# Nanobody design against a bacterial YCII-related domain-containing protein

Target sequence: MSYRAVEDFMPLALQHGPAHVARLHEFRDRGLLLMVGTFDEPMNGDAMGVFTTREAAEEFIAGDPFVLGGVVASHSVRPWNEVLHPG

Starting nanobody (VHH) sequence: EVQLVESGGGLVQPGGSLTLSCAASGSIFSANVIAWYRQAPGKKRELVAGIISETSYTYMDSVKGRFTISRDNAKNSVYLQMNSLRAEDTAVYYCAAVKLRLFAFKYYWGQGTLVTVSS

The two are predicted to dock like this:
């Protein structure tokens, strides 16, 4: 799963942030979300999440306060394969 | 270790004023976005005001013109001046520092201070 934030996203993100974080923890606790991170170059609010299934990623997006609240300008889901697991 | 401590809550009449304070350990405020949130019983926590940068502030619509957020870097403290208080402002108020680099914001929360507005 990949997100791209809108320009000037910070006021909206602060508004929806607590509910968004709660949803991240819910999906992690259900074993559906494996990891989430952001990018530094550019540091612009783009993010990526790794889910166990496409269905889990799509469920997350459908109820994500950042999507429903307009923080996310666009999103996509792509299957991927782990090649090397960190030791 | 990050610690945020709120103070200044209490019982106040409608139309009254309170100043909430938030003191932090370390340099948490200089490295993060600072915000006040509030939570009334049975409701979700909502943003009240935030300092996004030295020149960028945000307020929820219902508090614009009544509440002012400010920062004192010398005292490592953040304040929320609340004027013209109303019964609907009754809530536990939380100070938060928010790390900006994550879509999943990392929140550092205080314990909260209760504000009760009642005649």

The site centered on a helical stretch of the target, from M10 to V21, which met all three binder CDRs and the framework residues Y37, L47 and W109. CDR3 also reached a hydrophobic patch around target Y3, A47 and F66, and its R101 formed a salt bridge with target D40.

All structures and outcomes here are computed predictions, plausible but untested by experiment. Numbering is sequential along each chain, without an antibody scheme, and every substitution is in the binder.

## 1. V33I

V33 in CDR1 rested against target L14. Predicted binding after V33I remained comparable, so the starting design stayed the running best. Isoleucine reached target M10 as well, apparently too small an addition to matter.

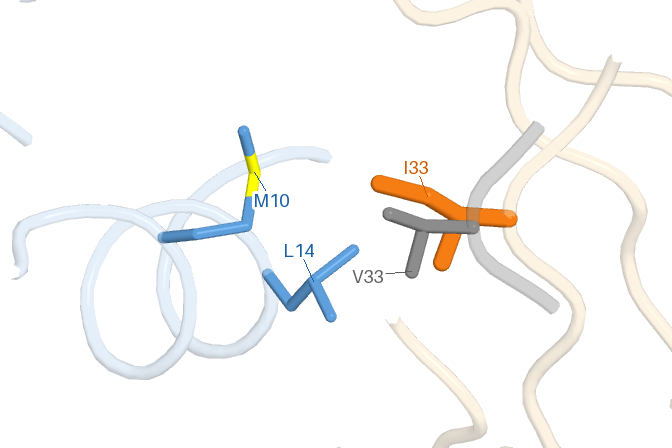
V33I beside target M10 and L14, with the old side chain gray, the new one orange and target residues blue. Only one of the repeated predictions is pictured each time, with dashes for its possible hydrogen bonds; a bond that most other predictions lack is treated as absent in the text.

## 2. L102T, A104L and Y107V

In CDR3, L102 grazed target T38, A104 grazed target H20 and L24, and Y107 covered target G17, P18 and V21. With these three substitutions, binding would probably be unchanged, and none was kept.

T102 hydrogen-bonded to the backbone of target G45, L104 brushed target T38, and V107 lost steady contact. Binder F105 picked up target P18 and V21, perhaps compensating for the missing tyrosine.

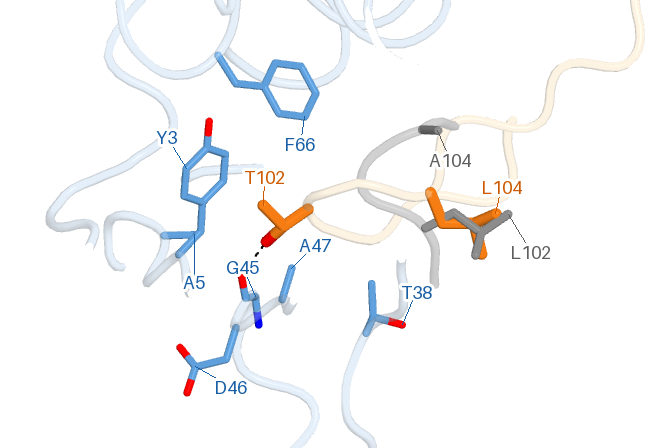
L102T and A104L near target T38, G45 and A47, with the old binder laid onto the new pose.

## 3. S56Y

S56 in CDR2 had no stable contact. Put simply, S56Y was predicted to make the binder stick more tightly, and this candidate became the running best. Tyrosine hydrogen-bonded to target D8 and lay against D8 and P11, probably spanning a gap that serine was too short to cross.

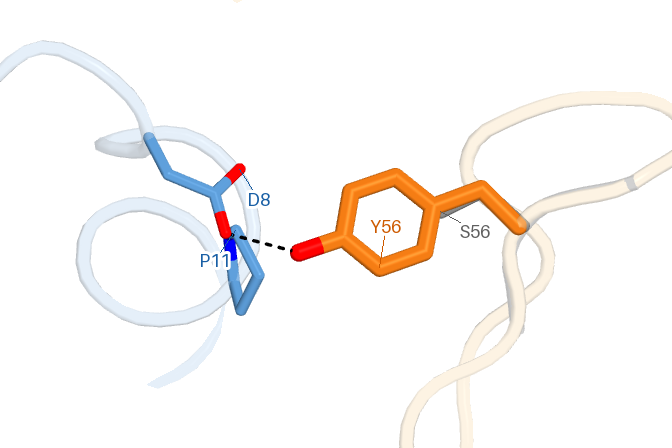
S56Y with target D8 and P11.

## 4. L102G

In the running best, L102 now sat against target G45, A47 and F66. L102G seemed inconsequential for modelled binding and was set aside. Glycine only skimmed target T38 and G45, and binder F103 lost contact with target H20, suggesting that the lost packing was dispensable.

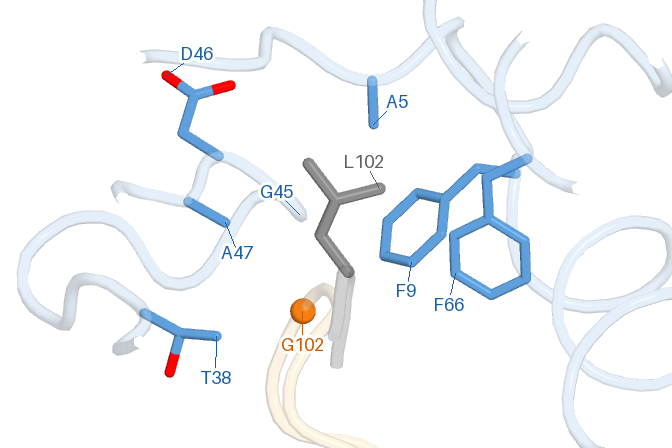
L102G near target T38, G45, A47 and F66.

## 5. A35R, L102F and F103Y

A35 in CDR1 had no lasting contact, L102 met target G45, A47 and F66, and F103 touched target M1, Y3, H20, V36, T38 and A47. Predicted binding after these substitutions was far weaker, and they were dropped.

The binder could not be placed reliably. Three larger side chains may have crowded the interface, but none could be blamed individually.

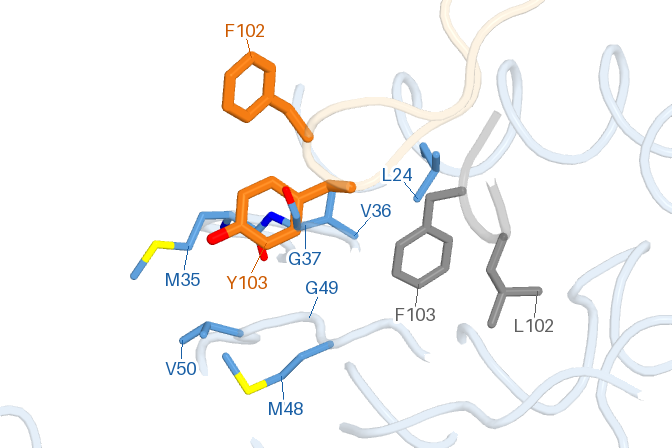
F103Y and L102F laid onto the earlier design's pose, near target L24, V36 and M48.

## 6. F105M

F105 in CDR3 made only glancing contact with target V21. Computed binding after F105M stayed about level, so phenylalanine remained. Methionine settled against target A13, G17 and F66, but these added contacts brought no evident benefit.

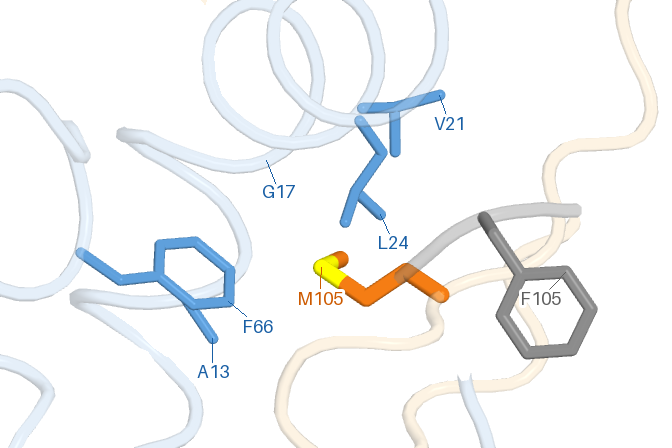
F105M among target A13, G17, V21 and F66.

## 7. Y107R

Y107 lay across target G17, P18 and V21. With Y107R, binding would probably be compromised, and the candidate was discarded. No dependable pose emerged. This nonpolar helical surface offers little to offset burying a charge, which may explain why arginine fared worse than the valine-containing candidate 2.

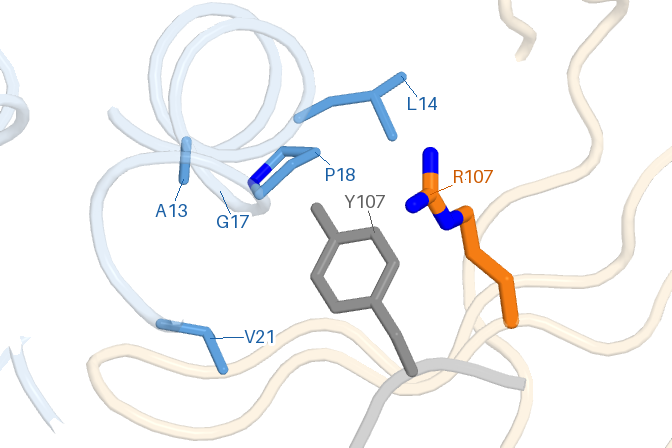
Y107R beside target G17, P18 and V21.

## 8. L102G and F103L

L102 contacted target G45, A47 and F66, while F103 spread over a patch including target Y3, H20 and T38. Together, the substitutions made the binder hold more tightly in the model, and both entered the running best.

L103 nestled against target A5, F9, G45, A47 and F66, while G102 brushed target F9, M43 and N44. Binder F105 gained target M10 and L14. Since L102G alone had been neutral, F103L appeared necessary for the gain, though glycine may have freed the space that the new leucine took.

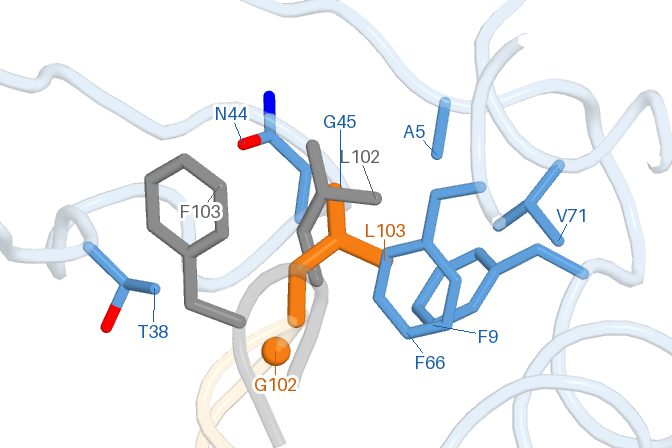
F103L and L102G with target A5, F9, G45 and F66.

## 9. Y56R

Y56 hydrogen-bonded to target D8 and leaned on D8 and P11. Y56R appeared to make no difference to predicted binding, so tyrosine stayed. Arginine formed a salt bridge with target D8 and still touched P11. Both side chains offer reach and a hydrogen-bond donor, which probably made them interchangeable.

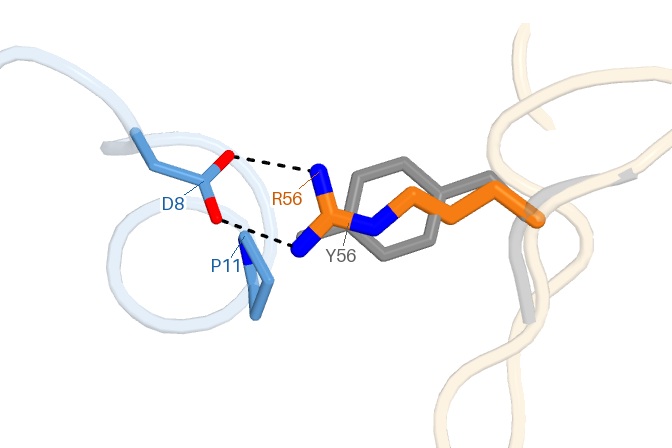
Y56R with target D8 and P11.

## 10. L103K

L103 occupied the patch formed by target A5, F9, G45, A47 and F66. Expected binding after L103K was about the same, and leucine was retained.

Lysine found no steady partner, and binder R101 lost its links to target T38, D40 and M43. Binder F105 gained target F66, but the contacts did not explain why so much loss was tolerated.

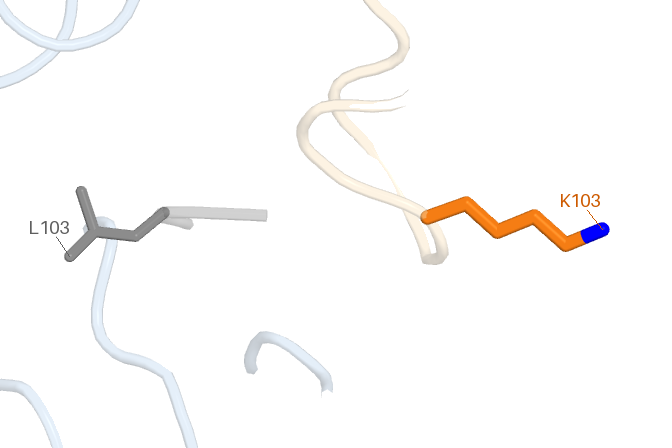
L103K, with the old binder laid onto the new pose and no target residue close enough to draw.

## 11. L100I

L100 in CDR3 touched target M10. Predicted binding improved after L100I, which was carried forward. Isoleucine touched the same methionine, so the contacts offered no clear explanation. Branching nearer the backbone may have refined the fit or steadied the loop.

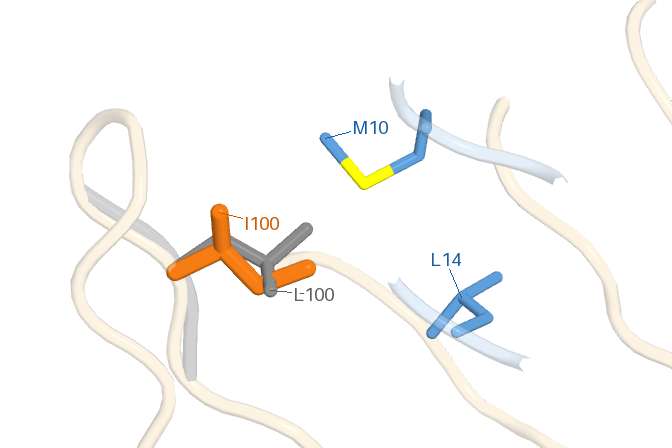
L100I beside target M10 and L14.

## 12. I52Y and Y107M

I52 in CDR2 sat against target M10, P11 and L14, and Y107 against target G17, P18 and V21. With both substitutions, binding would probably be severely compromised, and neither was kept. The model gave no trustworthy pose. Tyrosine may have been too bulky at position 52, although its effect could not be separated from that of Y107M.

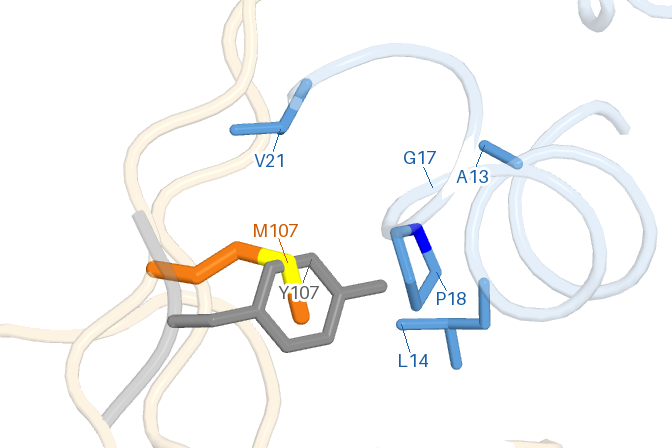
Y107M near target G17, P18 and V21.

## 13. I52F, L103Y and Y107F

I52 and Y107 held those same helical contacts, while L103 met target Y3, A5, F9, G45, A47 and F66. In short, this candidate was predicted to stick far less tightly and was dropped.

Its placement was uncertain. It shared an aromatic residue at 52 with candidate 12 and tyrosine at 103 with candidate 5, making either a plausible but unproven cause.

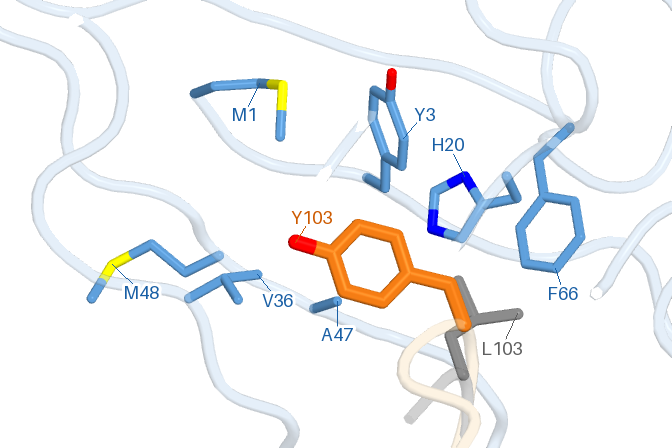
L103Y among target Y3, H20, A47 and F66.

## 14. I52E and G102I

I52 pressed against target M10, P11 and L14, whereas G102 only skirted target F9, M43 and N44. The pair seemed strongly unfavorable to modelled binding and was not adopted.

The pose shifted, leaving E52 in faint contact with target M10. I102 moved onto the patch around target Y3, A5 and F66, while binder L103 lost target A5 and binder R101 lost its hydrogen bond to target T38. A charge facing the nonpolar helix and competition within CDR3 could both have contributed.

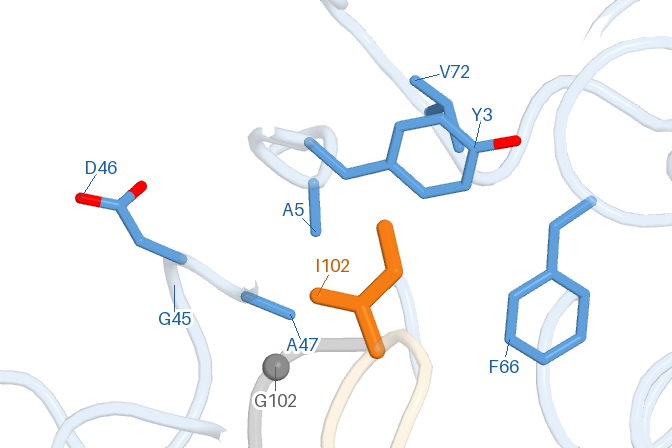
G102I near target Y3, A5, A47 and F66, with the old binder laid onto the new pose.

## 15. I28P

I28 in CDR1 made no consistent contact. Computed binding after I28P was essentially the same, and the running best stood. Proline did not engage the target either, as might be expected outside the interface.

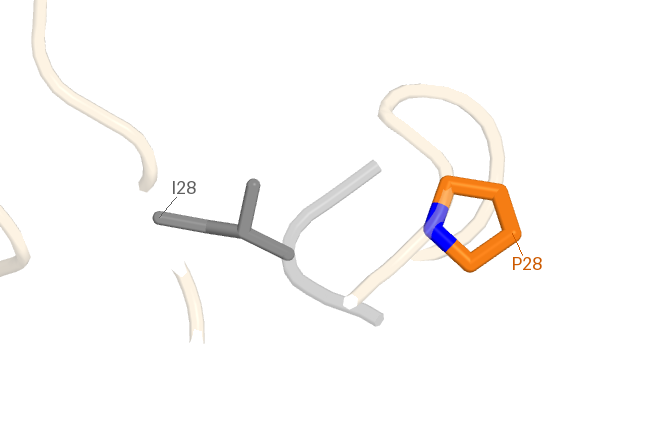
I28P, with the old binder laid onto the new pose and no target residue within drawing range.

## 16. N32Y, T58V and A104G

N32 in CDR1 lacked steady contact, T58 in CDR2 grazed target P11 and L14, and A104 grazed target T38. Predicted binding improved after these substitutions, and all three joined the running best.

V58 packed against target P11, and binder M60 gained target Q15. Y32 remained unengaged, and G104 still only brushed target T38. Exchanging threonine's hydroxyl for a methyl plausibly suited the nonpolar proline ring, but no candidate isolated that change.

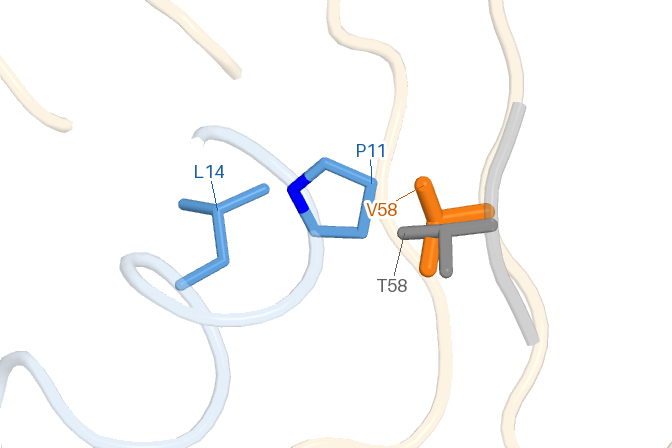
T58V beside target P11 and L14.

## 17. L103I

L103 lay against target Y3, A5, F9, G45, A47 and F66. With L103I, binding would probably be greatly impaired, so leucine stayed.

Isoleucine lost target A5 and F9 while keeping the rest. Lysine had earlier shed all these contacts without penalty, so their loss alone was a poor explanation. Branching next to the backbone may have strained the loop, which now had glycine on both sides of this position.

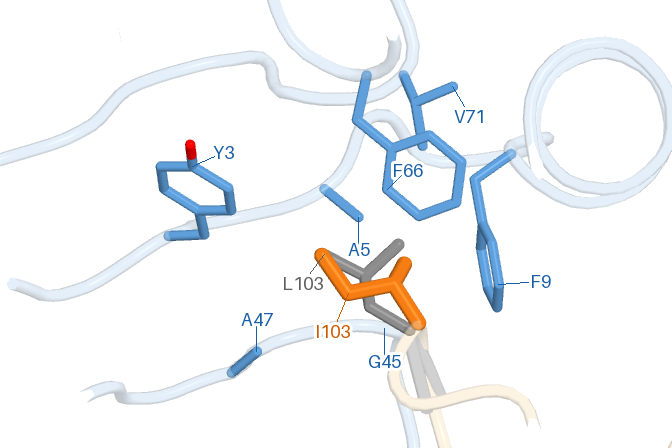
L103I among target Y3, A5, F9 and F66.

## 18. I28P and Y57I

Neither I28 in CDR1 nor Y57 in CDR2 had a stable partner on the target. The substitutions seemed immaterial to predicted binding and were left out. Neither new residue made steady contact, suggesting that both positions were peripheral.

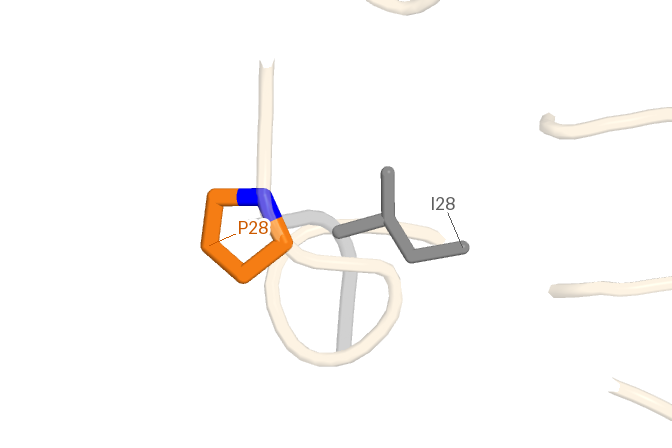
I28P, with no target residue near enough to draw.

## The final design

Candidate 16 was the overall best: EVQLVESGGGLVQPGGSLTLSCAASGSIFSAYVIAWYRQAPGKKRELVAGIISETYYVYMDSVKGRFTISRDNAKNSVYLQMNSLRAEDTAVYYCAAVKIRGLGFKYYWGQGTLVTVSS

It carried N32Y, S56Y, T58V, L100I, L102G, F103L and A104G. Its predicted binding was far better than that of the starting design, with moderate confidence in the modelled interface.

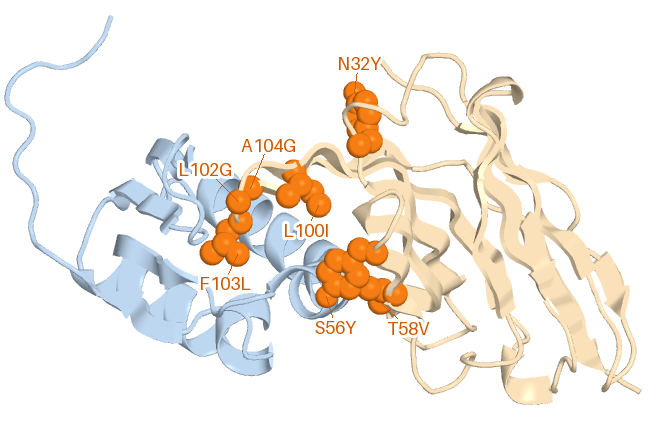
The final complex, with the target pale blue, the binder pale orange and side chains that differ from the start as orange spheres.

## What this target wants from a binder

The predictions favored nonpolar cover along the target's helical stretch. Binder I52, V58 and I100 gathered around target M10 and P11, binder V33, L47 and F105 met target L14, and binder Y107 and W109 covered target P18. Polar links completed the interface: binder Y37 to the backbone of target L14, binder R101 to target T38 and D40, and a long donor at 56, tyrosine or arginine, to target D8.

At the patch around target A5, F9 and F66, the predictions favored leucine at binder position 103 flanked by glycines, although the tolerance of lysine suggested that filling this patch was not essential. They argued against isoleucine at 103 and arginine at 107. Aromatic or acidic residues at 52 and tyrosine at 103 also looked best avoided, though these were tried only alongside other substitutions.